Target, an alcohol dehydrogenase catalytic domain-containing protein from Methanomassiliicoccus luminyensis: MMRSTAGEIPRPRSAGTMKALVAYPPNRGSVVLEERPIPSPGPGQALLSVVRVGIDGTDMEIGEGVYGAPPEGERGLIIGHEALARVEEVGGGVTNVKAGDLVVPTVRRPCPENCINCRSGEMDRCRTGHYREHGIHMLHGFAAEKGLTDAKYLVKA

Starting minibinder, 67 residues: GRKRYRWYNILLLSKGSKQPIFIKVKSDKKLTFEDVDEIAEKYLKDNNIDAKLEDFVVISFEIEEEQ

The site centred on the target's V50–I55 strand, which paired with binder strand 3 through backbone hydrogen bonds from V58, S60 and E62. The binder's alternating V57, I59 and F61 lay against a mostly hydrophobic target surface including L21, V50, V53 and I55. From binder helix 1, F33 covered target R52–G54 and D37 formed a salt bridge with R52, while strand 1 reached target K19, L21 and L33. All structures and changes in binding were computed, not measured.

The binder was first altered by L53->R/E62->K, and its predicted grip stayed about the same. In a binder loop, R53 gained a hydrogen bond to the backbone of target V51 but brought a like charge near target R52, effects that may have cancelled. Binder K62 kept the backbone pairing with target I55. The starting design remained the running best.

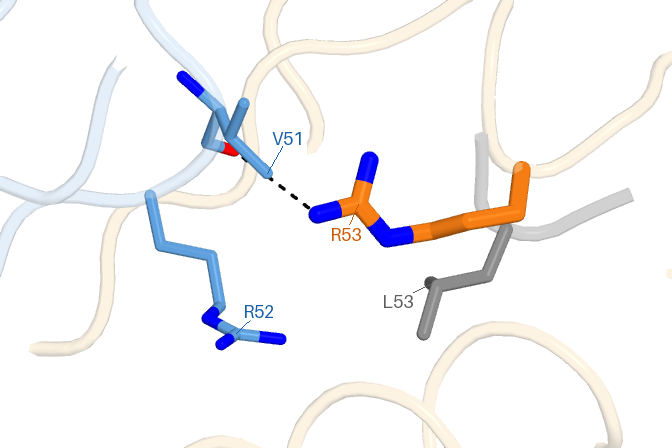
L53->R beside target V51 and R52, with the old side chain gray, the new one orange and target residues blue. In every panel, a dashed line is a polar contact in that particular model; only those that persist from model to model count as bonds in the text.

F33->K/D37->E was flagged as probably looser than the running best. The candidate could not be placed reliably, so its new contacts were unknown. In helix 1, it replaced an aromatic ring with a positive charge near target R52 and lengthened the acid paired with that arginine; either could have been responsible.

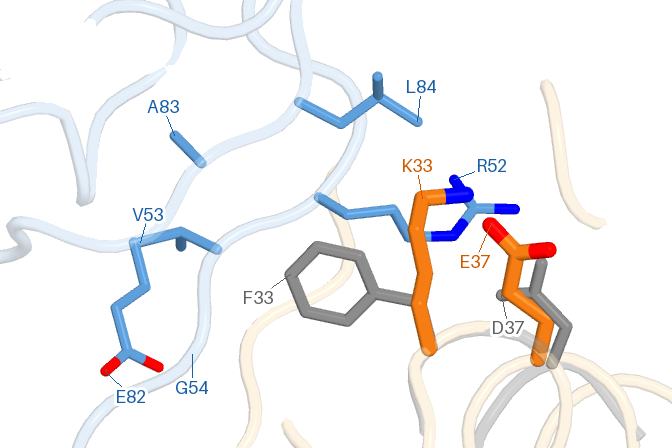
F33->K/D37->E laid onto the earlier pose, with target R52–G54 and E82–L84.

Against the target, the V57->L variant was predicted to perform better than the running best. The longer strand 3 side chain stayed on target V50 and reached A144 in place of E145, suggesting a better fit to the nonpolar surface. Binder F33 also gained target A83, while binder L11 left target L21. The substitution was carried forward.

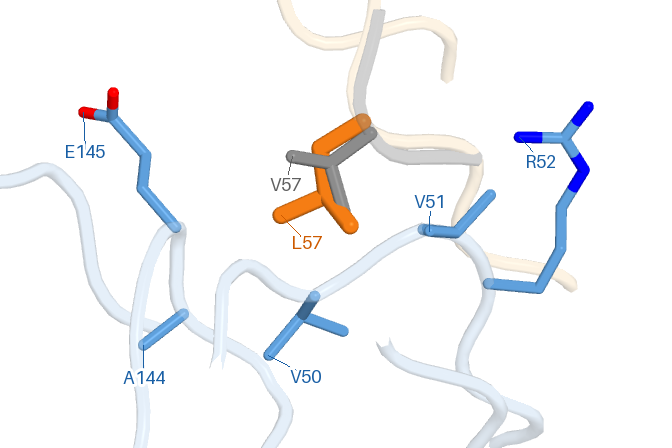
V57->L with target V50–R52, A144 and E145.

The binder was next altered by K15->R/V58->Y, which greatly loosened its modelled grip. No reliable complex emerged. Binder loop residue K15 had only grazed target E145, whereas V58 had paired with target V51 and V53 and rested against R52. A bulky ring may have disrupted that pairing, although the substitutions were not separated.

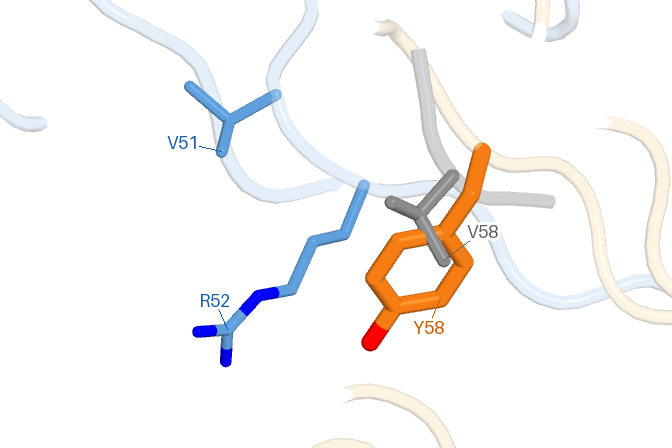
V58->Y with target V51 and R52.

L13->K/L53->F registered as probably looser than the running best. In binder strand 1, L13 had lain against target K19; lysine held no stable contact, possibly through charge repulsion. The backbone hydrogen bond from binder G16 to K19 also disappeared. Binder F53 rested on target R52, as leucine had.

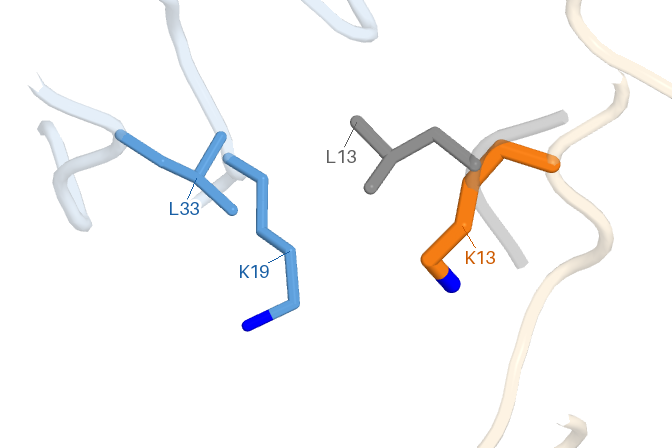
L13->K with target K19 and L33.

The L13->F variant performed on par with the running best in the prediction and was not kept. The ring only brushed target K19 and L33. As in the preceding candidate, binder G16 lost target K19 and binder L57 lost target A144, so those losses alone seemed insufficient to explain the earlier decline.

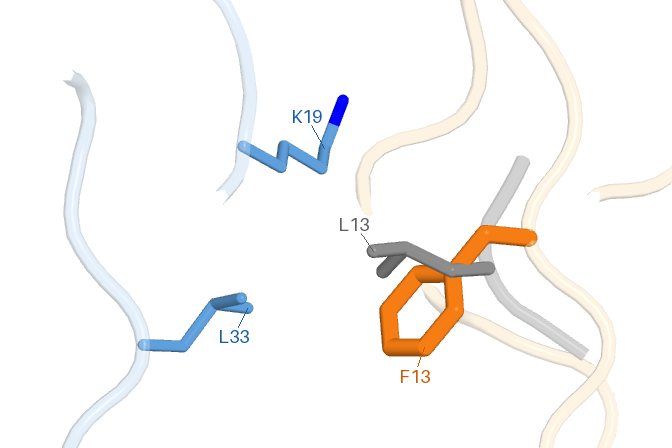
L13->F with target K19 and L33.

Altering the binder by L53->D/F61->W loosened its predicted grip sharply. Binder L53 had contacted target R52, and binder F61 had covered target L21 and I55, but the candidate found no dependable placement. Tryptophan may have been too large for that surface, or aspartate a poor replacement for nonpolar packing.

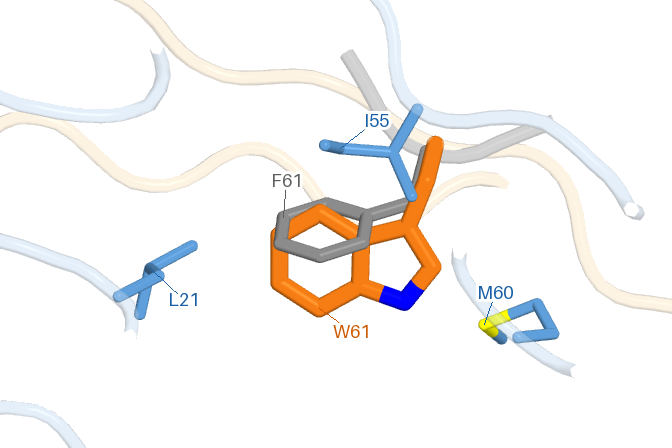
F61->W with target L21, I55 and M60.

K15->R/F61->I was flagged as probably tighter than the running best. Where lysine had hardly reached the target, binder R15 hydrogen-bonded to the backbone of target V50, a role suited to arginine's long reach. Binder I61 kept target I55 while giving up L21, and binder L57 added target V51. Both substitutions were carried forward, their separate contributions unresolved.

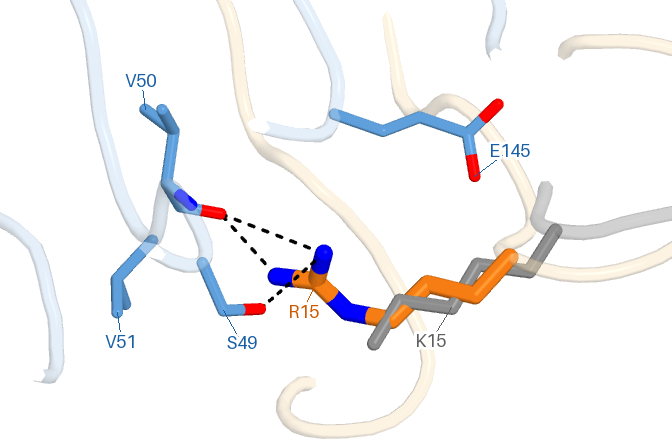
K15->R with target S49–V51 and E145.

Against the target, the S14->T/D37->P variant was computed to perform far worse than the running best. Binder P37 touched target R52 without the salt bridge, and the binder shifted on the target. Proline lacks both the charge and a backbone amide hydrogen, so it may also have distorted helix 1. Binder loop position 14 lost its faint contact with target K19 and E145.

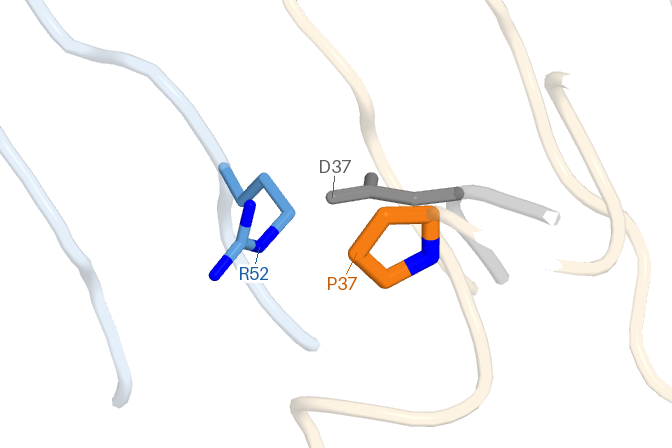
D37->P with target R52.

The binder was altered by F33->L/F56->M, and its expected grip weakened. Binder F33 had spread across target R52, V53, A83 and L84, whereas leucine scarcely reached R52. In the loop, binder M56 gained a backbone hydrogen bond to that arginine while L53 lost contact with it. Removal of the broad aromatic surface was a plausible cause.

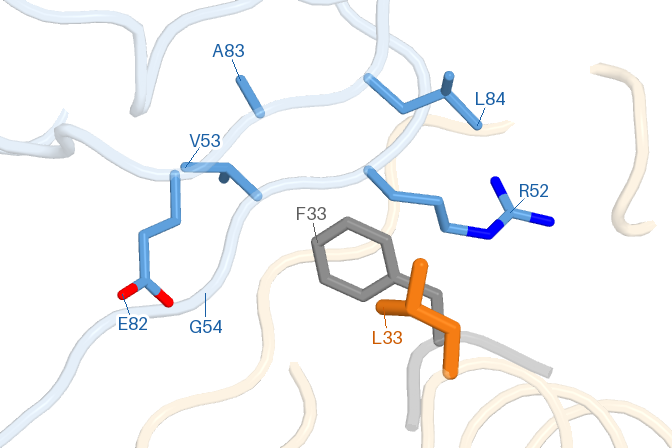
F33->L with target R52–G54 and E82–L84.

F56->V/I59->Y registered as probably much looser than the running best. No bound arrangement could be assigned with confidence. Binder F56 had been peripheral, but I59 had sat against target L21 and V53 in the middle of the paired strand, where a larger, hydroxyl-bearing ring may not have fitted.

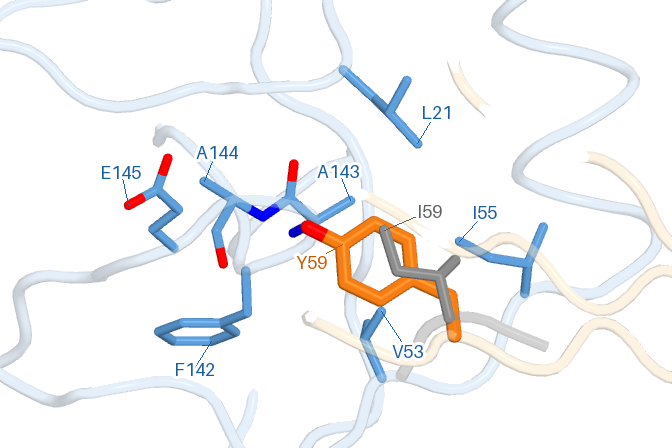
I59->Y with target L21, V53, I55 and F142–E145.

The R15->K/L57->H variant was predicted to perform far worse than the running best. Binder H57 hydrogen-bonded to target E145 but gave up leucine's packing against V50, V51 and A144. Binder K15 lost arginine's bond to target V50, and binder V58 no longer paired with target V51. The new polar contact apparently could not offset these losses.

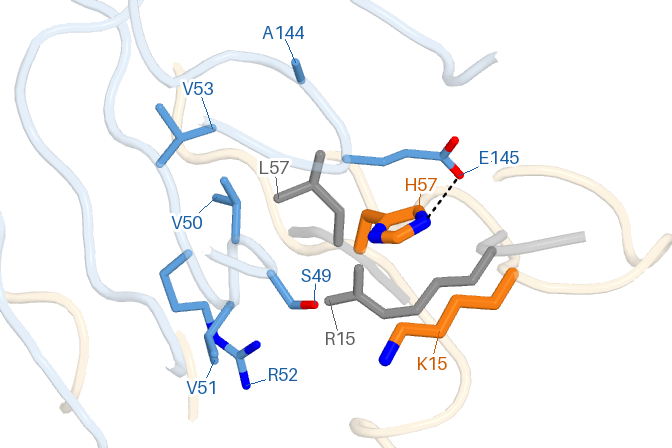
R15->K/L57->H with target S49–V53, A144 and E145.

Altering the binder by D37->Y/V58->T greatly loosened its modelled grip. Binder Y37 lay against target R52 but could not form the salt bridge, and binder F33, L53 and L57 each lost some packing. Because T58 preserved valine's contacts, the missing charge pair seemed the likelier cause, though it was not isolated.

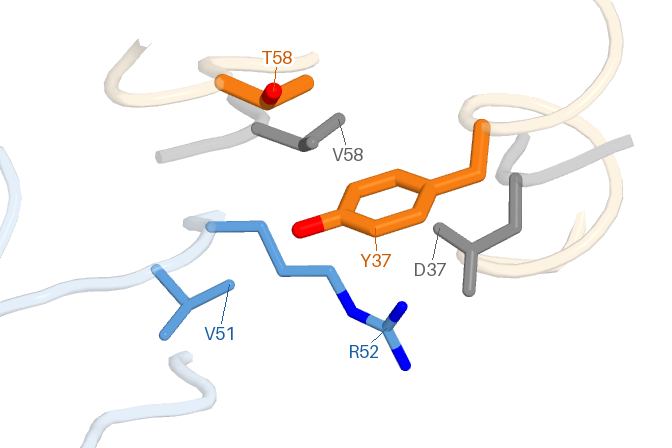
D37->Y/V58->T with target V51 and R52.

L57->Y/S60->H was flagged as probably far looser than the running best. The modelled complex was too uncertain to interpret. Tyrosine may have overfilled the space among target V50, V51 and A144, while histidine added bulk where binder S60 had paired with target V53 and I55.

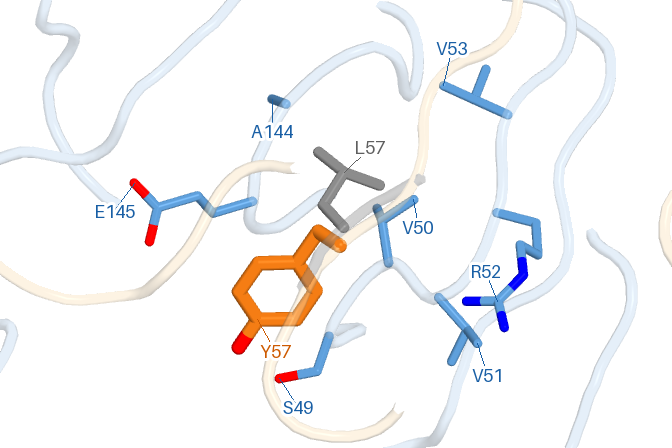
L57->Y with target S49–V53, A144 and E145.

Against the target, the V25->H variant was computed to perform on par with the running best. Neither side chain at this position in binder strand 2 made a lasting target contact. Binder L53 lost its packing against target R52 at no evident cost, and the substitution was not retained.

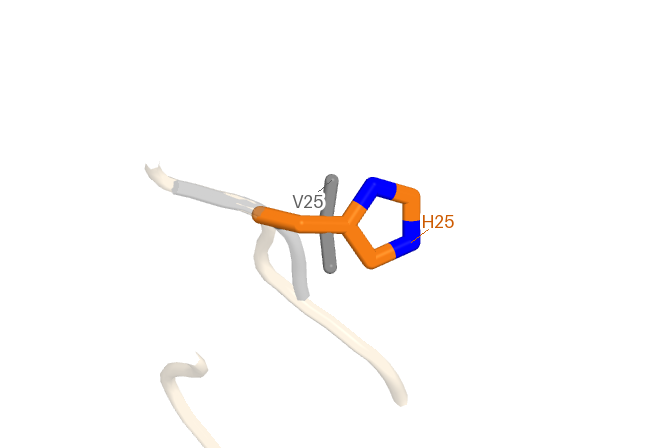
V25->H, with no target residue near enough to be drawn.

The binder was altered by R6->Y/K18->D, and its predicted grip tightened. Binder loop residue K18 had brushed the like-charged target K19; aspartate formed a salt bridge there, despite lying near target E35. Binder position 6, in strand 1, had no stable target contact before or after. The charge reversal was the more evident explanation, though an indirect effect of Y6 remained possible. Both substitutions were kept.

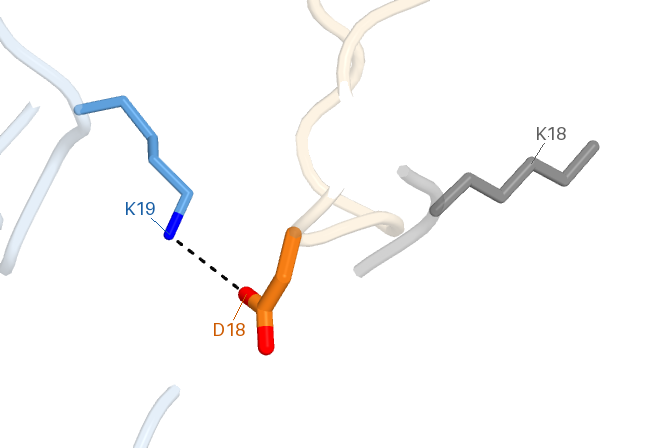
K18->D with target K19, the earlier binder laid onto the candidate's pose.

The best design overall carried R6->Y/K15->R/K18->D/V57->L/F61->I, had a confidently modelled interface and was predicted to bind far better than the start: GRKRYYWYNILLLSRGSDQPIFIKVKSDKKLTFEDVDEIAEKYLKDNNIDAKLEDFLVISIEIEEEQ

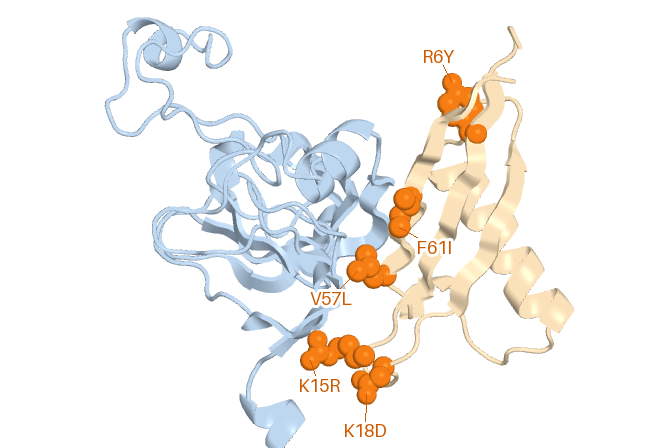
The final complex, with the target pale blue, the binder pale orange and side chains that differ from the start as orange spheres.

The predictions favored a binder that paired with the target's V50–I55 strand through the backbone of positions 58, 60 and 62, with aliphatic side chains alternating along it. Leucine at binder position 57 suited target V50, V51 and A144, and was the only improvement isolated by a single substitution. Isoleucine at 59 covered target L21 and V53, and isoleucine at 61 met target I55. Around target R52, the preferred binder kept aromatic F33 and acidic D37. In the binder loops, arginine at 15 and an aspartate at 18 facing target K19 each belonged to a favorable pair of substitutions, although the R15 hydrogen bond was not among the final contacts.

The predictions disfavored candidates that introduced tyrosine, histidine or tryptophan into binder positions 57–61, replaced F33 or D37, or placed lysine at 13 beside target K19, though each of these was tested alongside another substitution. Changes at binder positions 25 and 62, arginine at 53 and phenylalanine at 13 were tolerated without predicted benefit.